# Shaping a helical minibinder against a Kosmotoga synthase

A tryptophan on a beta strand is the landmark of this site on 2-C-methyl-D-erythritol 2,4-cyclodiphosphate synthase from Kosmotoga sp. The binder, 63 residues long, lays two helices across the surrounding strands and loops. All structures and binding outcomes here are predictions, untested by experiment.

Target sequence: MILDEELYRIGFGWDVHRIEKQKGNLYVGGIKVSDDYRAIAHSDGDALIHSLIDAMFGALSEGNIGIIFPSDEKNRGRRSTELLEEAIDVLKKSSFRVVNIDSTVIIKEVNLGDQINEMVILLSDTFGINKRKISIKPKSGNGIYERVLMAYSTLLLERRG

Starting binder: GNEEAEMILMPLAEALQQLRQLEKAVEKSKDPKLRRSLLRAIREARERVERQMDEIREEAEEQ

The two are predicted to dock like this:
């Protein structure tokens, strides 16, 4: 019997990369936000998308999250938006949908203000939820974080079916 | 190292505080089904974050 407490789950996820000043592509939320910095990562370094994937699988798993998305060389070089679509497919097969997203991105070196709306639009399309259910809050880190791209995300899941 | 661990632990501690504040707000809900379901979800999320923080601390001490 499914009890009322099985209707909702909350996921929390995070990711962090060092960044370096070097001509390249820096991605946040699926959007190129700089060509003057790059993330030091095996992937495209999109810490926001990685934090969302981490949050979804944390909410689905009561144990070892590392079993769901093992870090191996076969996933090296894939765009994070592709991995996000796969994670959403896993979520749908578990009879859950995302209700809303609240994310924070910390980076001192790049002003994200102009690209936040583009990130929200892309994520709205990818998750299939209304833009008003997605909040992305950029922060400079108040002088504490330098040469770091960090993100953390909280999301609410609702069971359907 | 310890400096990298502190950088990661600080936002996680902030997330825990936000989850505790959400828990207090949900306890005031007049809908008992919603209250029970969300309180369980919040507490499970806090426990997962707390385990992640403990793992980060242990890993930093082993370095």
């Amino acid at each position: 019997m499914i009890l009322d407490e099985e209707l909702y789950r909350i996921g929390f996820g995070w990711d962090v990369h060092r960044i370096e000043k070097q001509k390249g592509n820096l991605y946040v939320g699926g959007i190129k936000v700089s060509d003057d910095y790059r993330a030091i990562a095996h992937s495209d370094g999109d810490a926001l998308i990685h934090s969302l994937i981490d949050a979804m699988f944390g909410a689905l798993s009561e144990g070892n999250i590392g079993i769901i998305f093992p870090s191996d060389e076969k996933n090296r070089g894939r765009r994070s938006t592709e991995l996000l679509e796969e994670a959403i497919d896993v979520l749908k097969k578990s009879s859950f949908r995302v209700v809303n997203i609240d994310s924070t991105v910390i980076i001192k070196e790049v002003n994200l203000g102009d690209q936040i709306n583009e990130m929200v639009i892309l994520l709205s399309d990818t998750f299939g939820i209304n833009k008003r259910k997605i909040s992305i809050k950029p922060k400079s880190g108040n002088g504490i974080y330098e040469r770091v791209l960090m993100a953390y995300s909280t999301l609410l899941l609702e069971r359907r079916g | 190292g310890n400096e990298e661990a502190e950088m990661i632990l600080m936002p996680l501690a902030e997330a825990l505080q936000q989850l505790r504040q959400l828990e207090k707000a949900v306890e005031k809900s007049k809908d008992p089904k919603l209250r029970r379901s969300l309180l369980r979800a919040i507490r499970e999320a806090r426990e997962r974050v707390e385990r992640q923080m403990d793992e980060i601390r242990e890993e930093a001490e082993e370095q």

Mutations are always in the binder, and each design is compared with the parent sequence, the best one so far.

## The loops at the edge

Methionine 7 to glutamine, with lysine 33 to methionine, is expected to give a weaker binder. In the parent, Met7 rests against target Tyr145 and Val148, and Lys33 against target Asp4. The new design cannot be placed reliably, so its contacts offer no explanation.

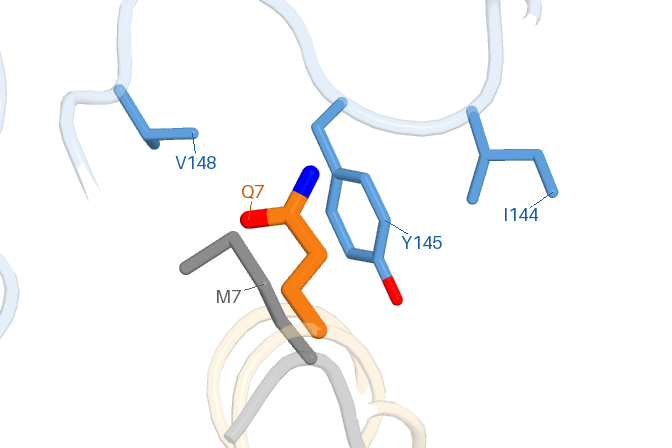
Methionine 7 to glutamine near target Tyr145 and Val148, with the old side chain gray, the new one orange and the target blue. Here and below, any dashes link polar atoms that lie close in one sampled model; the discussion ignores those that don't recur across predictions.

With leucine 34 to lysine, predicted affinity rises, and the design becomes the parent sequence. Lysine keeps the contact with target Tyr8, as its long hydrocarbon stem allows. Binder contacts with target Asp4 disappear, while binder Ser37 gains a hydrogen bond to the backbone of target Leu7. This shift may account for the gain.

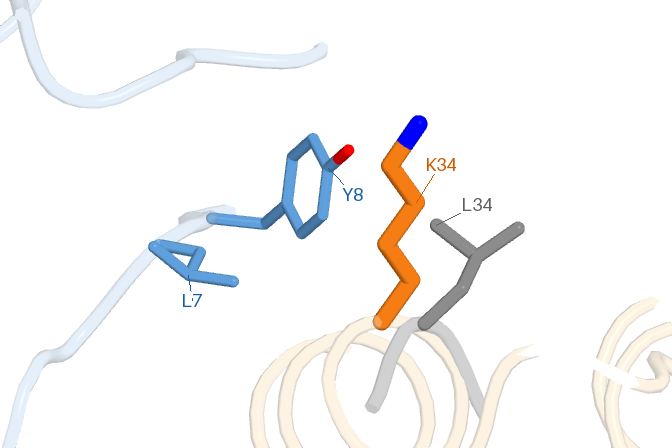
Leucine 34 to lysine beside target Leu7 and Tyr8.

## Across the strands

Alanine 45 to arginine underperforms in silico. Arginine keeps alanine's contact with target Ile10 and adds a backbone hydrogen bond there, but binder Gln52 loses its bond to target Trp14. The larger side chain may disturb how the helix sits.

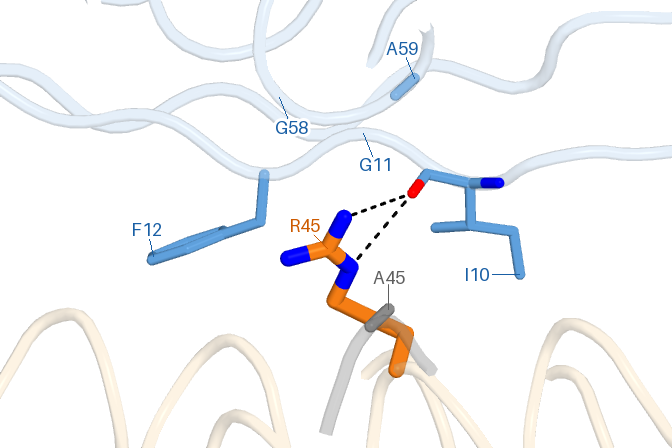
Alanine 45 to arginine near target Ile10, Gly11 and Phe12.

Alanine 41 to tyrosine, with isoleucine 42 to valine, comes out behind in the prediction. Val42 still meets target Ile10, but where Ala41 touches target Tyr8, Arg9 and Ile10, tyrosine retains only Arg9. The ring may be too bulky, though valine could share the blame.

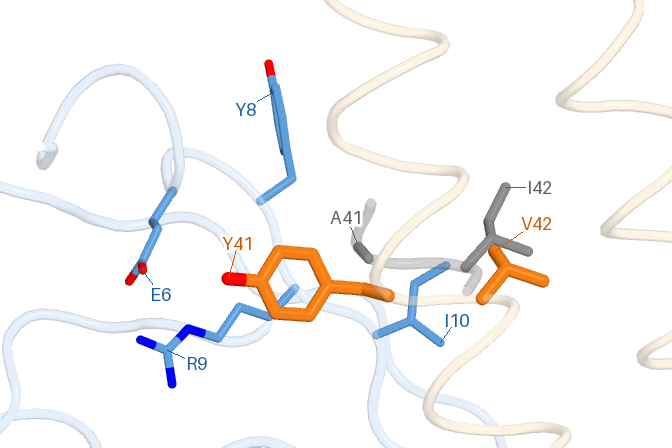
Alanine 41 to tyrosine and isoleucine 42 to valine over target Tyr8, Arg9 and Ile10.

Methionine 10 to phenylalanine and lysine 33 to arginine leave predicted affinity about level, so the parent stays. Before and after, these positions only graze the target, at Tyr145 and around Leu7 respectively.

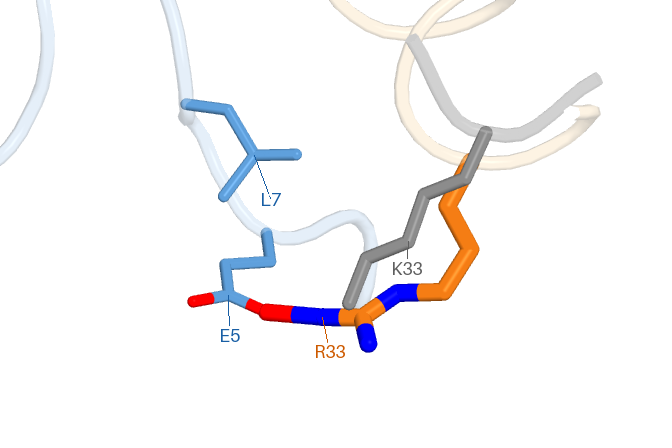
Lysine 33 to arginine near target Glu5 and Leu7.

Predicted affinity falls with alanine 45 to tryptophan plus valine 49 to leucine. Tryptophan spreads from target Ile10 onto Gly11 and Phe12, and Leu49 keeps valine's contact with Phe12. Together with the arginine result, this suggests that position 45 suits a small residue.

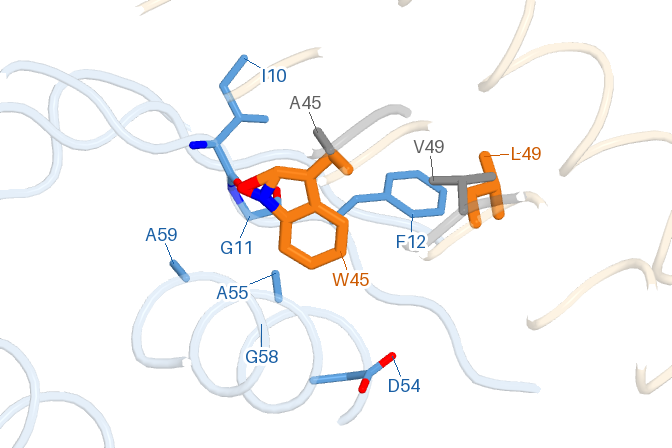
Alanine 45 to tryptophan and valine 49 to leucine over target Ile10, Gly11 and Phe12.

## The aromatic face and the helix ends

Glutamate 4 to aspartate makes little difference in the prediction and is not kept. The shorter acid loses the salt bridge to target Arg18, while one forms between binder Arg36 and target Asp4, perhaps compensating.

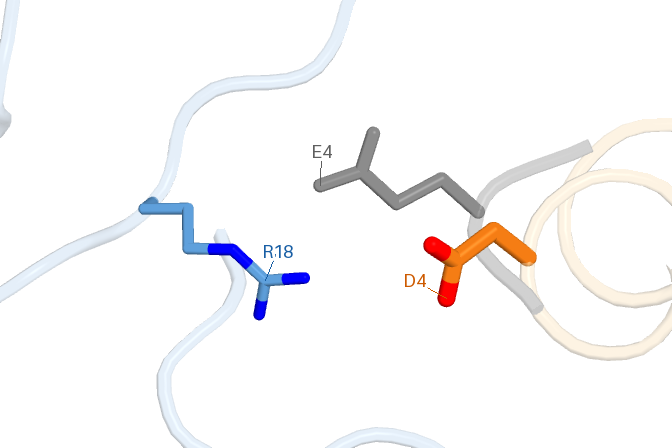
Glutamate 4 to aspartate near target Arg18.

Leucine 12 to glutamine, with alanine 15 to glycine, outperforms the parent in silico and replaces it. Both positions ease off target Phe12, though Gln12 still meets target Trp14. Binder Glu14 now lies against target Tyr152, and binder Gln18 hydrogen bonds to target Thr154. Less bulk over Phe12 may let the helix settle differently, but neither mutation can be credited alone.

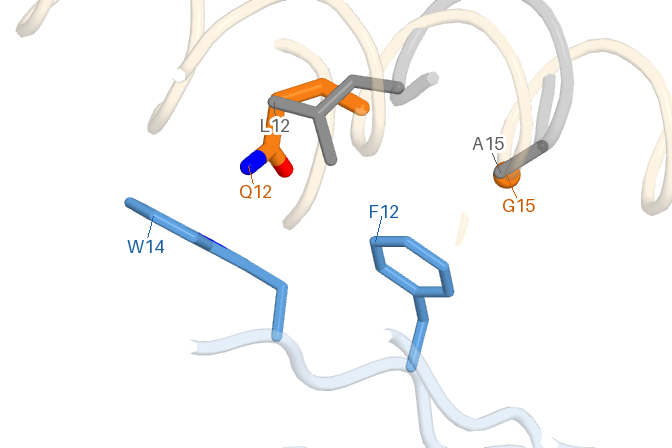
Leucine 12 to glutamine and alanine 15 to glycine beside target Phe12 and Trp14.

Glutamate 61 to alanine ties in the prediction, leaving the parent in place. Neither residue, near the end of the second helix, has any lasting contact with the target.

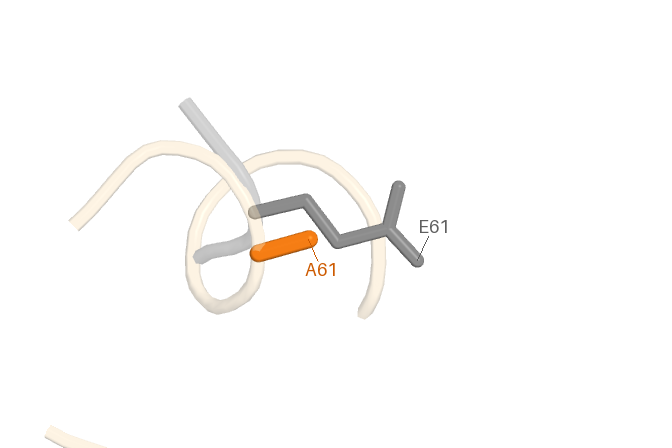
Glutamate 61 to alanine, with no target residue close enough to draw.

The design with proline 11 to isoleucine and glutamate 14 to alanine is expected to be a stronger binder, and it becomes the parent. Ile11 covers target Trp14, Met150 and Tyr152, as proline does, and Ala14 stays on Tyr152. Binder Gln12 and Gln52 lose contacts with Trp14, so contacts alone do not explain the gain. Replacing proline may steady the helix, and alanine removes a charge beside an aromatic ring.

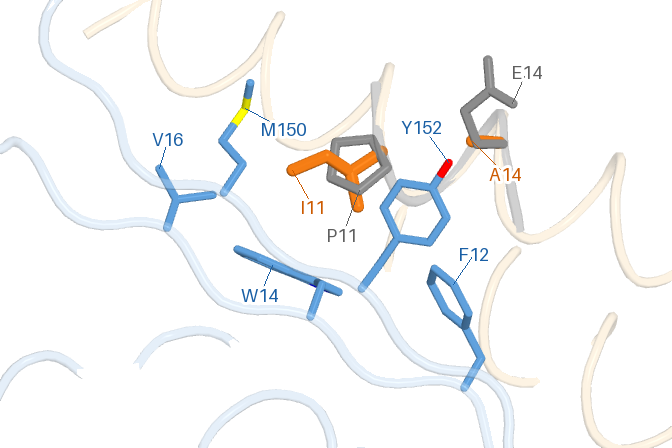
Proline 11 to isoleucine and glutamate 14 to alanine against target Trp14, Met150 and Tyr152.

## Polar contacts along the helices

Arginine 40 to phenylalanine, with glutamine 52 to tyrosine, holds even in silico and is not carried forward. Phe40 trades a salt bridge with target Glu6 for contact with target Glu5, and Tyr52 lies more fully on target Trp14. Binder Glu4 loses its salt bridge too, so gains and losses may cancel.

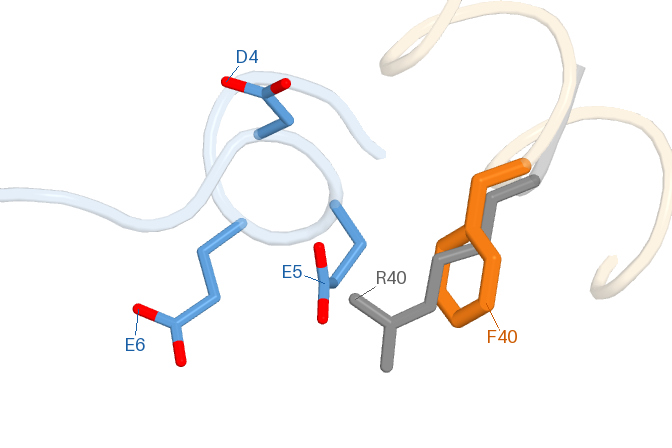
Arginine 40 to phenylalanine near target Asp4, Glu5 and Glu6.

A weaker binder is expected from glutamine 18 to asparagine plus arginine 48 to asparagine. Gln18 reaches target Tyr152 and hydrogen bonds to Thr154. Arg48, despite the like charge of nearby target Arg9, bonds to the backbone of target Ile10 and Gly58. The asparagines make none of these bonds, probably because they are too short.

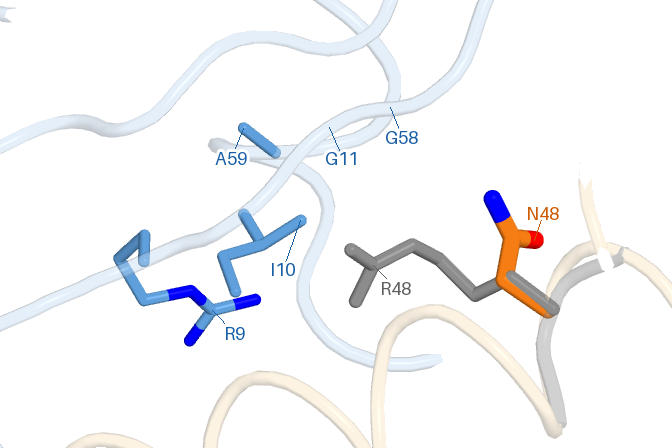
Arginine 48 to asparagine near target Arg9, Ile10 and Gly58.

Glutamine 12 to aspartate, with serine 37 to phenylalanine, comes out behind in the prediction. Position 12 only brushes target Phe12 and Trp14 either way. Phe37 lies against target Asp4, Leu7 and Tyr8, but lacks the hydroxyl of serine and loses the hydrogen bonds to the Leu7 and Tyr8 backbone, a plausible cost.

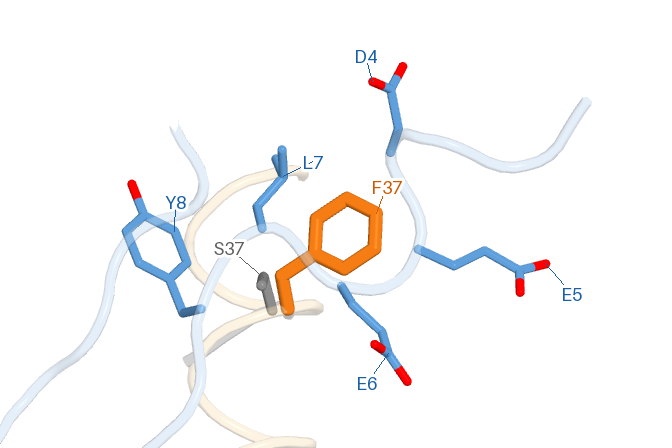
Serine 37 to phenylalanine beside target Asp4, Leu7 and Tyr8.

## Side chains against the sheet

With isoleucine 11 to tryptophan and alanine 14 to leucine, predicted affinity falls sharply. Trp11 keeps target Met150 and Tyr152 but leaves Trp14 for Thr104 and Ile106. Leu14 loses alanine's contact with Tyr152, and binder Gln18 loses its bond to target Thr154. The combined bulk may displace the helix.

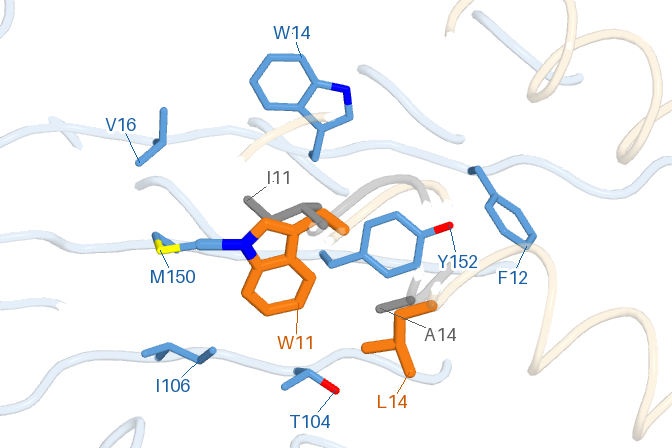
Isoleucine 11 to tryptophan and alanine 14 to leucine among target Trp14, Thr104, Ile106, Met150 and Tyr152.

Serine 37 to phenylalanine, now with leucine 38 to valine, underperforms in silico. Val38 retains leucine's contact with target Tyr8, while Phe37 again trades backbone hydrogen bonds for packing. The repeated loss points toward serine's value, although the mutation is never tested alone.

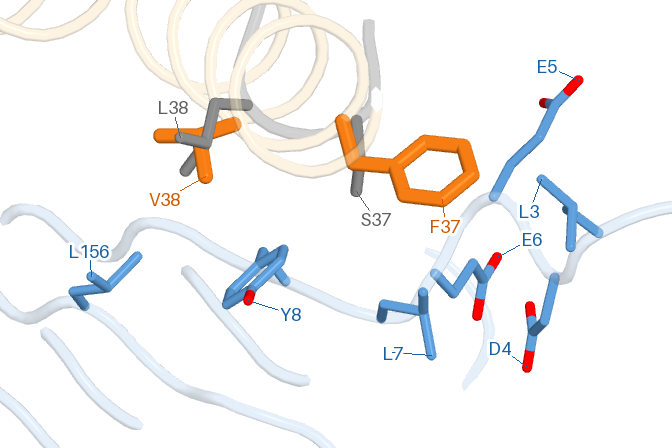
Serine 37 to phenylalanine and leucine 38 to valine near target Glu5, Leu7 and Tyr8.

Leucine 38 to methionine, with alanine 41 to leucine, is expected to give a much weaker binder. Met38 leaves target Tyr8, and Leu41 shifts from target Arg9 and Ile10 to Tyr8 and Ile10. Binder Lys33, Lys34 and Ser37 all lose contacts around target Leu7 and Tyr8, suggesting that a larger residue 41 pushes this stretch away.

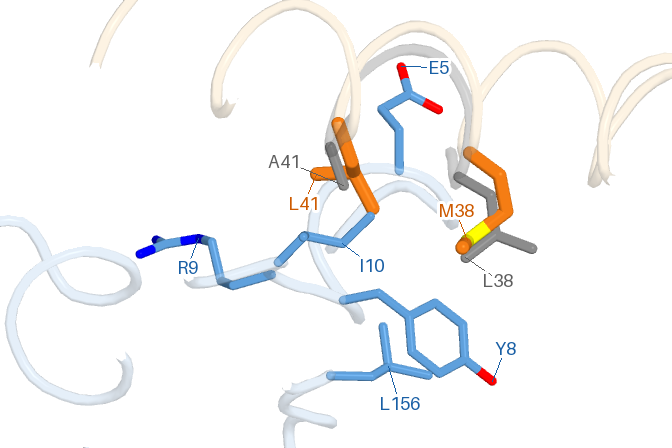
Leucine 38 to methionine and alanine 41 to leucine near target Tyr8, Arg9 and Ile10.

Glycine 15 to proline, with leucine 38 to methionine, comes out far behind in the prediction. Pro15 makes fuller contact with target Phe12, and Met38 keeps target Tyr8 while adding Leu156. These contacts do not explain the drop. Proline may distort the helix, but methionine 38, shared with the previous design, is also suspect.

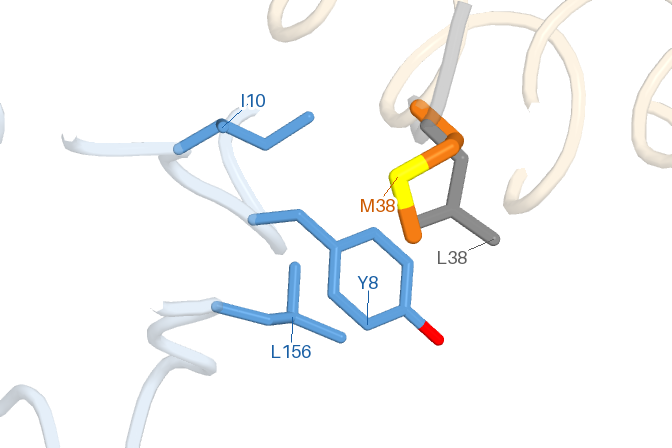
Leucine 38 to methionine near target Tyr8, Ile10 and Leu156.

## The complete interface

The best design combines proline 11 to isoleucine, leucine 12 to glutamine, glutamate 14 to alanine, alanine 15 to glycine and leucine 34 to lysine. It is expected to be a much stronger binder than the starting design, and its interface is modelled with confidence.

Final binder: GNEEAEMILMIQAAGLQQLRQLEKAVEKSKDPKKRRSLLRAIREARERVERQMDEIREEAEEQ

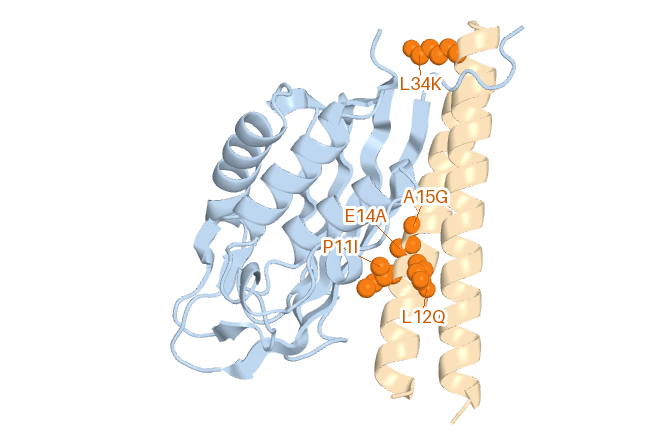
The final complex, with the target pale blue, the binder pale orange and the side chains that differ from the start as orange spheres.

On the first helix, the predictions favor a medium hydrophobic residue, Ile11, over target Trp14, Met150 and Tyr152, with Gln12 and small residues at 14 and 15 alongside. Met7 covers target Tyr145 and Val148, and Gln18 has the length to bond to target Thr154.

On the second helix, they favor Lys34 and Leu38 at target Tyr8, and alanines at 41 and 45 over target Ile10. Ser37 and the long Arg48 supply hydrogen bonds to the target backbone. Binder positions 4, 10, 40, 52 and 61 tolerate the changes tried.

The predictions argue against added bulk at 41, 45 or the 11 and 14 pair, proline within the first helix, replacing Leu38, and giving up the hydrogen bonds from 18, 37 and 48. Most of this evidence comes from paired mutations, so it is firmer for combinations than for single residues.